Scientist: A tryptophan on a helical surface, flanked by lysines and acidic residues, marks the site on our target, a polymerase beta nucleotidyltransferase domain-containing protein from unclassified Spirochaetota.

The target sequence is: MLNYSIDFDYEKKYLEILKNIILFKCKDTNCKIFLFGSRARQKYRRDSDYDIGFENIDKKTFLKLKWDIEIEIEESIVPHSIDLINFDEADNNFKKYALKDIIVWKN

The starting minibinder, 71 residues long, is: NPDSDEERRRRRARGRETLASGPPELQAVLERNPGRILSPEERALIQKYADGLNAEDIEALFDLVKRIRNQ

A model of the two together, with the target as the first chain:
């Protein structure tokens, strides 16, 4: 019980920090932002990556934000790897699978 | 859908050309601290240069910067 509750709260802490960084960096955009992959499906390990999807964003703006976000997360206490994916550029078969189980953060 | 060796080589060449075409102070920043943290000013310099680039050049430049920082 206790370890299980602490692990849940600990993981929620990192998710909140990551989410706040991304949403702040992207606050002046109209893009959609969502969690996908193993974390959205609730089928993840403690060390699993965070997979973050973006829609409705031009390629140049996405690349500049991605770089800023990656640097800030590297300098934070978040220990996980993140994967930032522009779904406007992604393969349609990949999108069909990934979009089945998402958690929307913005829009 | 991992990159092939040829795709990685092309992106690296594009990144090097993009860096070489940029302001001399950008090259100096990367040479001075190849594997270390960039200051906010150094990051702003890179982003300012990127403002004038197309997306393919930006992607290649940022990939090169990440590789240099991870040395």

How do they meet?

Colleague: Every structure and binding outcome here is computed, not measured. That tryptophan is the target's Trp67, and the binder surrounds it with loop residue Leu38, with Arg43, Ile46 and Gln47 of helix 3, and with Phe62 and Val65 of helix 4. Salt bridges form on either side. Each variant is compared with the parent, meaning the best design so far.

Scientist: Is A55L expected to enhance affinity or reduce it?

Colleague: Neither is expected. The binder's Ala55, in helix 4, rests against target Lys59, and leucine reaches Lys60 too. Binder Arg43 also gains salt bridges to target Asp68 and Glu72, but nears the target's like-charged Lys25. The extra contacts bring no net benefit, so alanine stays.

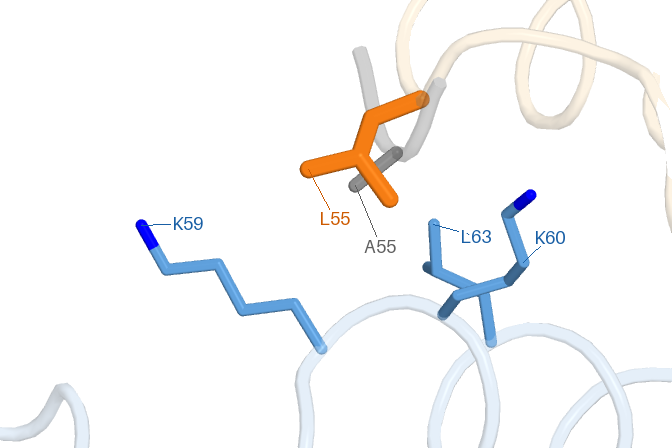
A55L beside target Lys59, Lys60 and Leu63, with the old side chain gray, the new one orange and target residues blue. Here and below, any dashes link polar atoms that lie close in one sampled model; the description keeps to bonds found in a majority of the models.

Scientist: Would you expect L53A with R69K to help the binder engage?

Colleague: No, they should hinder it severely. The parent's Leu53, in a loop, hydrogen-bonds through its backbone to target Lys60, while its Arg69, in helix 4, pairs with target Glu74. The variant has no reliable placement on the target. Alanine might support the loop less well, or lysine might reach less far, but the effects can't be separated.

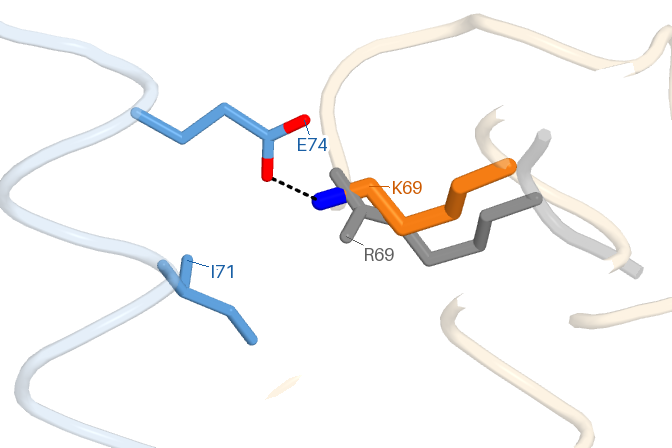
R69K with target Ile71 and Glu74.

Scientist: Would a variant with D51E and A55W bind better or worse than the parent?

Colleague: Far worse, by prediction. Glutamate at 51, in helix 3, keeps aspartate's backbone bond to target Lys60 and salt bridge to Lys64. Tryptophan at 55 spreads beyond target Lys59 to Lys60 and Leu63, yet binder Gln47 loses its hold on target Lys64. Added bulk from either swap may shift the fit.

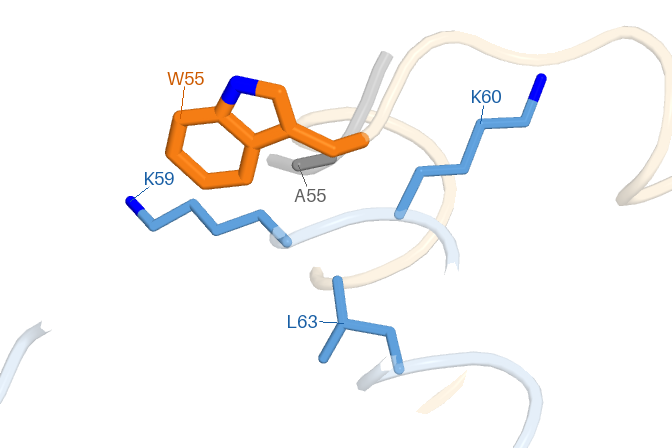
A55W with target Lys59, Lys60 and Leu63.

Scientist: Assume R12E and R16A are introduced. Is binding predicted to drop?

Colleague: No, it's predicted to stay level. Both positions lie in the binder's helix 1, without lasting target contact before or after, which probably explains why so much charge can change. The parent stands.

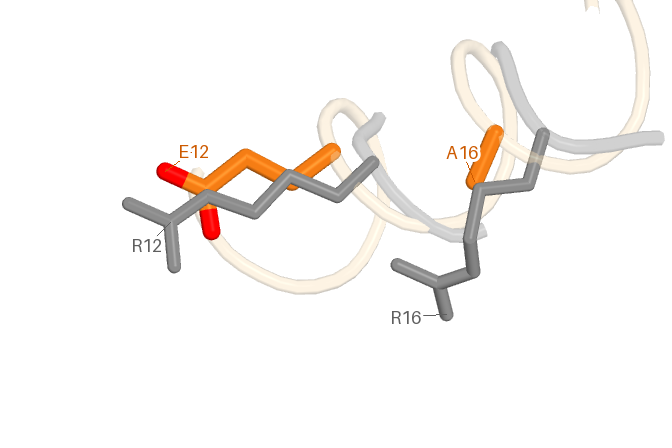
R12E and R16A, with no target residue near enough to draw.

Scientist: Is complex formation favoured or disfavoured by L53Y with I58W?

Colleague: Strongly disfavoured, as modelled. The parent's Ile58, in helix 4, lies against target Lys60 and Leu63, and its Leu53 backbone bonds to that same lysine. Two large rings may overcrowd this corner, though no dependable bound arrangement emerges to show it.

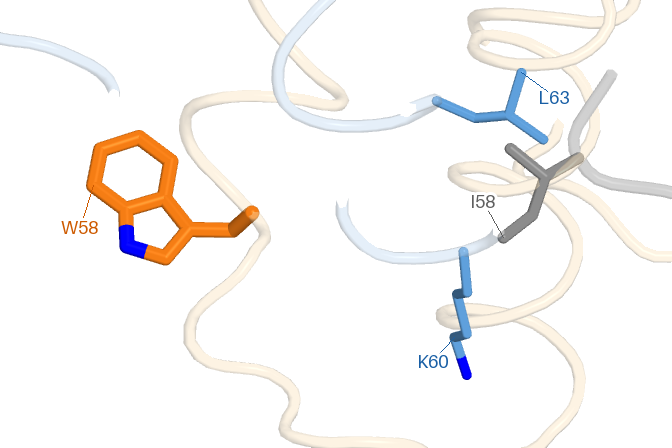
I58W overlaid on the parent's pose, with target Lys60 and Leu63.

Scientist: Should R43M raise affinity or lower it?

Colleague: It's expected to lower it. The binder's Arg43 lies against target Trp67 and Ile71 and forms a salt bridge with Glu75. Methionine keeps that packing but has no charge to pair, and binder Leu38 and Gln47 lose their packing on the tryptophan. Arginine seems to suit this spot because it offers both a hydrocarbon stem and a charged tip.

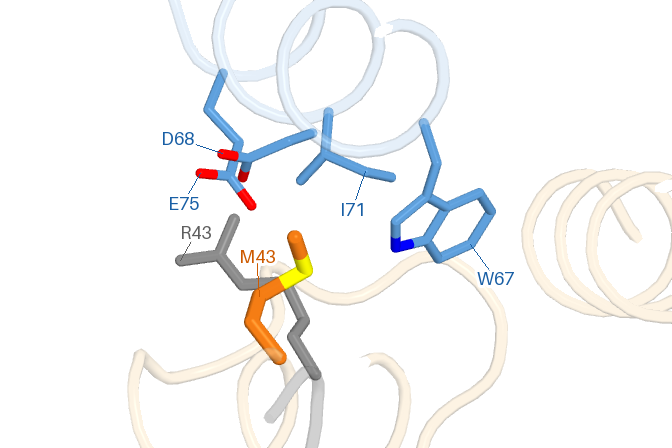
R43M with target Trp67, Asp68, Ile71 and Glu75.

Scientist: Would L53S with F62Y help engagement?

Colleague: No, they're predicted to hinder it greatly. The parent's Phe62 covers target Leu63, Lys64 and Trp67. Tyrosine adds a hydroxyl there, while serine removes hydrophobic bulk from the loop that bonds to target Lys60. The variant can't be placed with confidence, so contacts don't tell us which swap is responsible.

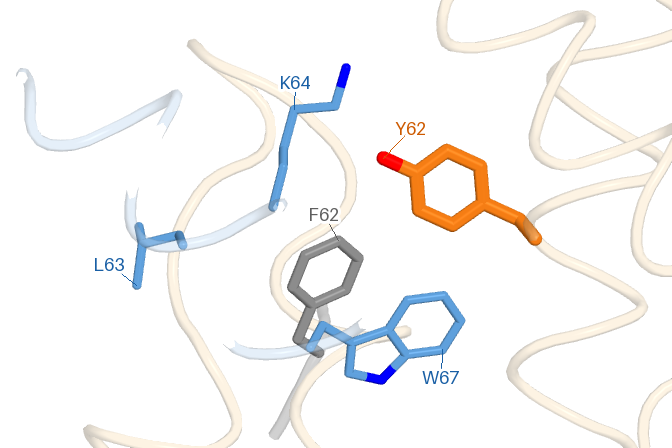
F62Y superimposed on the parent's pose, with target Leu63, Lys64 and Trp67.

Scientist: Would the Q47Y variant bind better or worse than the parent?

Colleague: Much worse, according to the prediction. The binder's Gln47 hydrogen-bonds to target Asp68 and the backbone of Lys64, while leaning on Lys64 and Trp67. Tyrosine retains the Trp67 and Asp68 contacts but loses both with Lys64. Glutamine's amide can donate two hydrogen bonds, a bridging role that a rigid ring with one hydroxyl apparently can't fill.

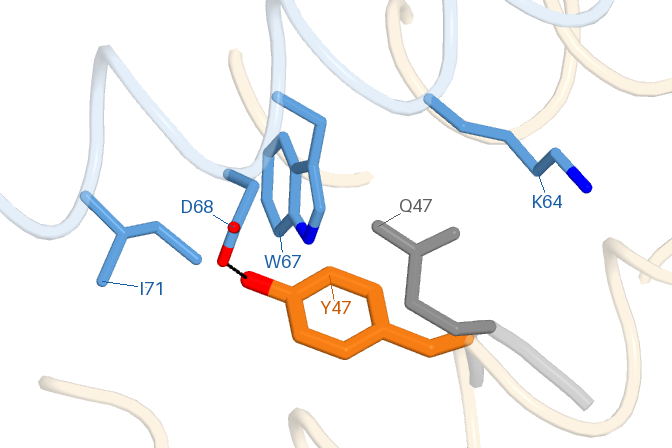
Q47Y with target Lys64, Trp67, Asp68 and Ile71.

Scientist: Suppose A55V goes in. Does predicted binding fall?

Colleague: No, it's computed to hold steady. Like leucine, valine touches target Lys60 as well as Lys59. A little more hydrocarbon against flexible lysines seems to be worth little, and the parent keeps alanine.

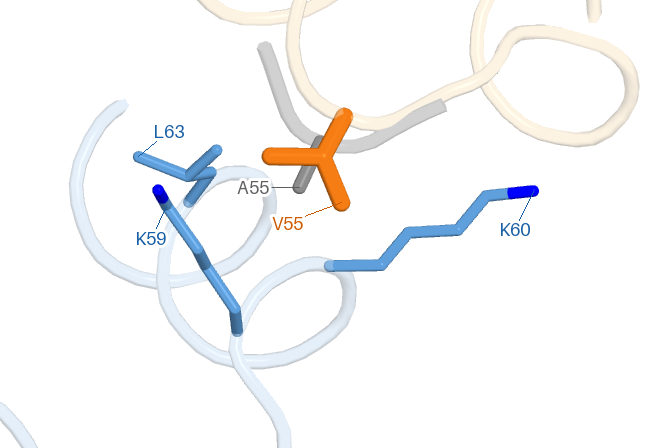
A55V with target Lys59, Lys60 and Leu63.

Scientist: Does K66H favour or disfavour the complex?

Colleague: Neither, in the prediction. The binder's Lys66, in helix 4, pairs with target Glu70 but also sits near the target's own Lys66. Histidine makes no persistent contact. Losing an attraction and a repulsion together may roughly cancel out, and the swap isn't kept.

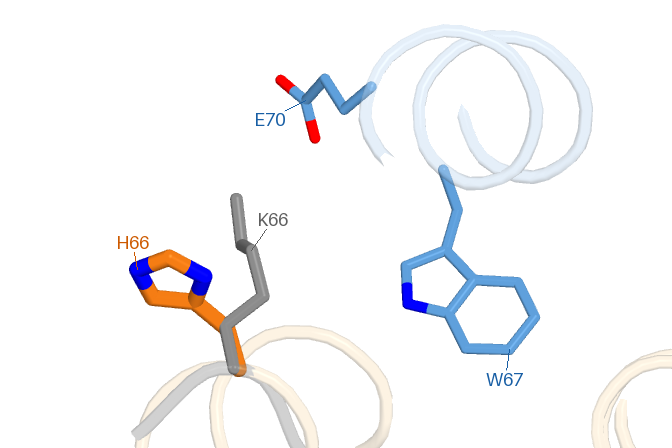
K66H with target Trp67 and Glu70.

Scientist: Are D51N and R69N together expected to enhance affinity or reduce it?

Colleague: They're expected to reduce it sharply. Asparagine at 51 keeps the backbone bond to target Lys60, but the salt bridge to Lys64 becomes a hydrogen bond. At 69, the bridge to target Glu74 disappears. Binder Gln47 also lets go of target Lys64. Lost charge pairing is a plausible cause, though neither swap is isolated.

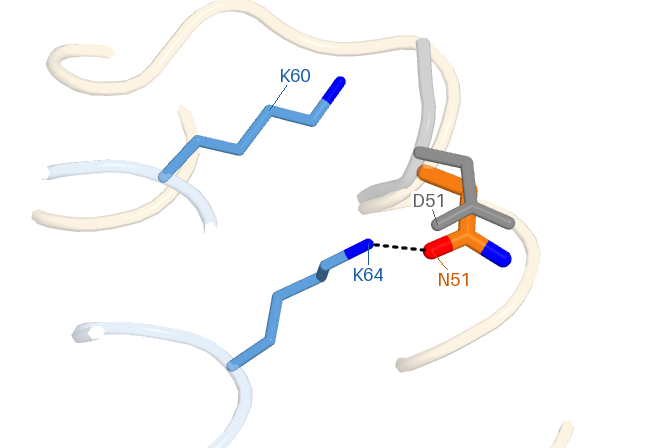
D51N with target Lys60 and Lys64.

Scientist: Would you expect A55R to help the binder engage?

Colleague: No, it should be a major hindrance. Alanine fits against target Lys59, whereas the arginine variant finds no convincing position. A long, positive side chain may be repelled by the target's Lys59 and Lys60, which would fit with neutral leucine and valine being tolerated.

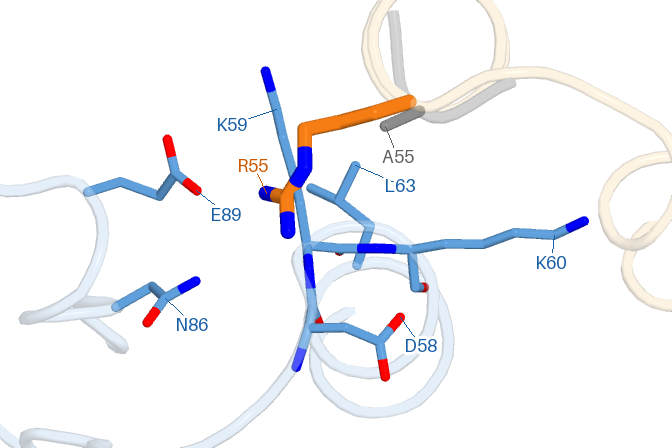
A55R overlaid on the parent's pose, with target residues including Lys59, Lys60 and Leu63.

Scientist: Would the I58V variant bind better or worse than the parent?

Colleague: Better, by prediction, and it becomes the new parent. Valine is one carbon smaller but still meets target Lys60 and Leu63, and the backbone of binder Ala50, in helix 3, gains a hydrogen bond to Lys60. The trim may let that lysine settle against the binder's backbone.

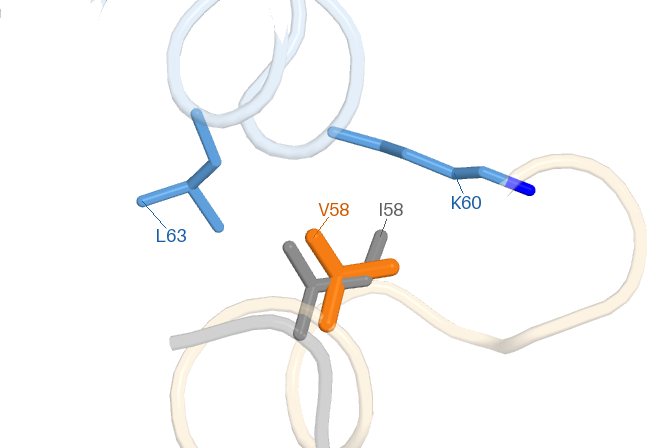
I58V with target Lys60 and Leu63.

Scientist: Assume F62L and N70Y are added to that parent. Is binding predicted to drop?

Colleague: No, it should stay level. Leucine at 62 gives up target Leu63, keeps Lys64 and Trp67, and adds a backbone bond to Trp67. The binder's Asn70, in helix 4, only grazes target Glu74, whereas tyrosine rests on Ile71 and hydrogen-bonds to Glu75. Among other shifts, binder Arg43 gains salt bridges, while binder Gln47 loses target Asp68 and binder Val58 loses target Leu63. Gains and losses appear to balance, so neither swap is carried forward.

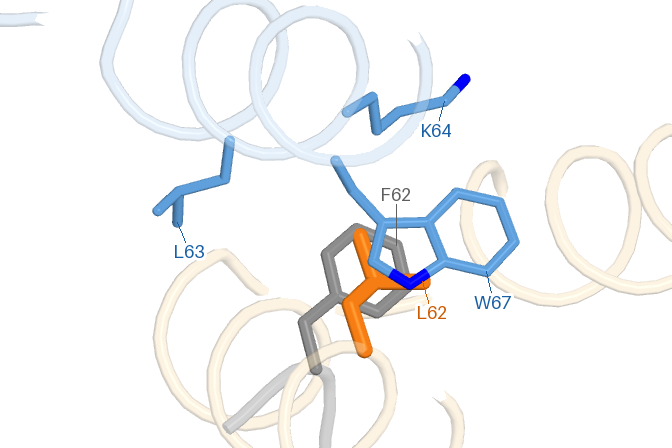
F62L with target Leu63, Lys64 and Trp67.

Scientist: Is complex formation favoured or disfavoured by Q47M with V58Q?

Colleague: Heavily disfavoured, as computed. Methionine at 47 preserves the packing but loses the hydrogen bonds to target Lys64 and Asp68. Glutamine at 58 keeps target Lys60 but leaves the hydrophobic Leu63. Binder Ala50 and Ala55 also lose target Lys60, and binder Glu59 loses a salt bridge to target Lys59. Either change in polarity could be costly.

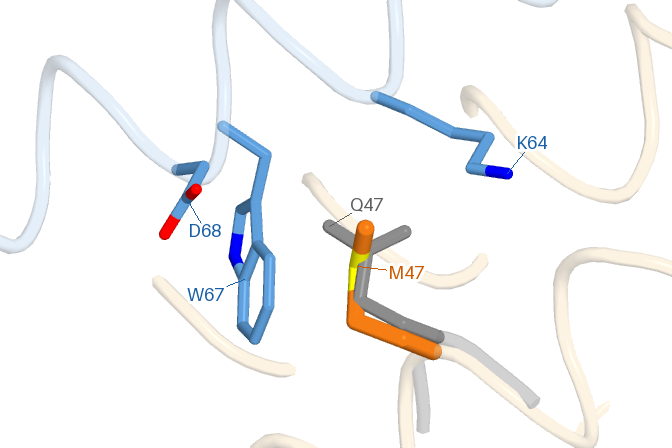
Q47M with target Lys64, Trp67 and Asp68.

Scientist: Should K66N with N70R enhance affinity or reduce it?

Colleague: They're expected to enhance it, and both join the parent. Asparagine at 66 trades the salt bridge with target Glu70 for a hydrogen bond to Trp67. Arginine at 70 turns a glancing contact with target Glu74 into a salt bridge. Binder Glu56 also pairs with target Lys59, and binder Arg69 settles on target Ile71. Extra positive charge plausibly suits this acidic end, but the credit belongs to the pair.

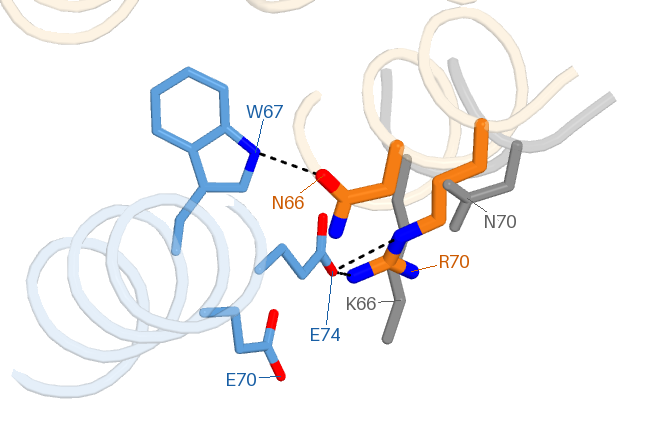
K66N and N70R with target Trp67, Glu70 and Glu74.

Scientist: Would F62Y on its own help this parent engage?

Colleague: No, predicted engagement seems unaffected, so phenylalanine stays. Tyrosine covers the same target Leu63, Lys64 and Trp67. That points toward L53S as the trouble in the earlier pairing, although the parent has changed since.

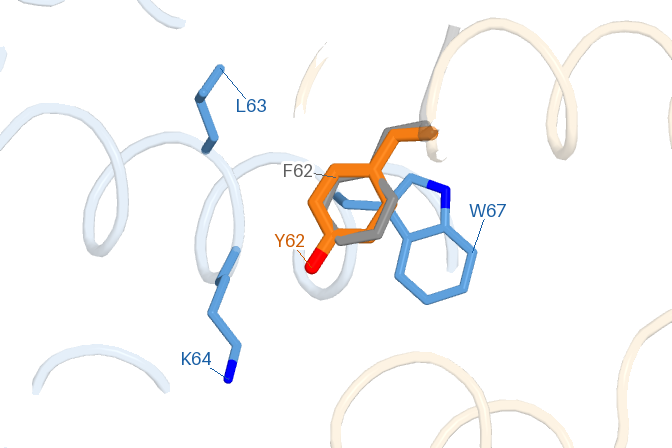
F62Y with target Leu63, Lys64 and Trp67.

Scientist: Would the D5P variant bind better or worse than the parent?

Colleague: Neither; it's predicted to be about the same. Position 5, in the binder's helix 1, has no stable target contact with either residue. The bridge from binder Glu56 to target Lys59 disappears, which the contacts don't explain. The swap isn't adopted.

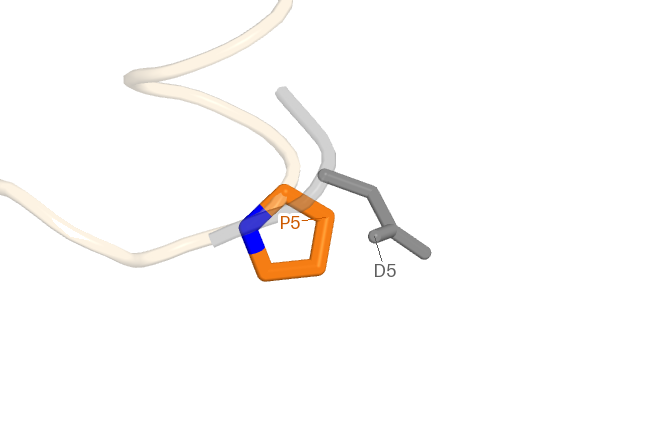
D5P, with no target residue close enough to show.

Scientist: Which design comes out best overall?

Colleague: The one carrying I58V, K66N and N70R. It's predicted to bind better than the start, and its interface is modelled with confidence.

Its sequence is: NPDSDEERRRRRARGRETLASGPPELQAVLERNPGRILSPEERALIQKYADGLNAEDVEALFDLVNRIRRQ

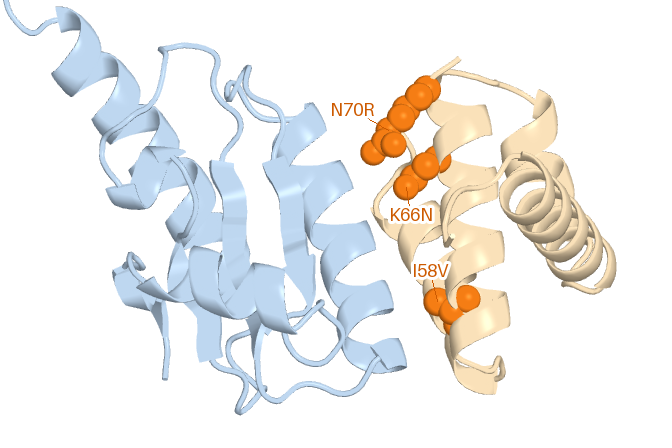
The whole final complex, with the target pale blue, the binder pale orange and side chains that differ from the start as orange spheres.

Scientist: So what does this target want from a binder?

Colleague: The predictions favour enclosing target Trp67 with the binder's hydrophobic Leu38, Ile46 and Val65, plus phenylalanine or tyrosine at 62. Beside these, they favour side chains that combine packing with polar bonds, namely binder Arg43 and Gln47. Near target Lys60 they prefer a compact valine at binder position 58 and a modest, nonpolar residue at 55, with the backbone at 50, 51 and 53 bonding to that lysine.

They also favour complementary charges, with binder Asp51 facing target Lys64 and binder Arg69 and Arg70 facing target Glu74. The evidence for those, and for binder Asn66 bonding to the tryptophan, comes from paired swaps. The same caution applies to keeping binder Leu53, though every variant that replaces it is predicted to fare far worse.

The helix 1 swaps make little predicted difference, and extra contacts alone promise nothing. The predictions argue against arginine at 55, against giving up the charge at 43 or the amide at 47, and, less certainly, against bulky or polar residues at 58.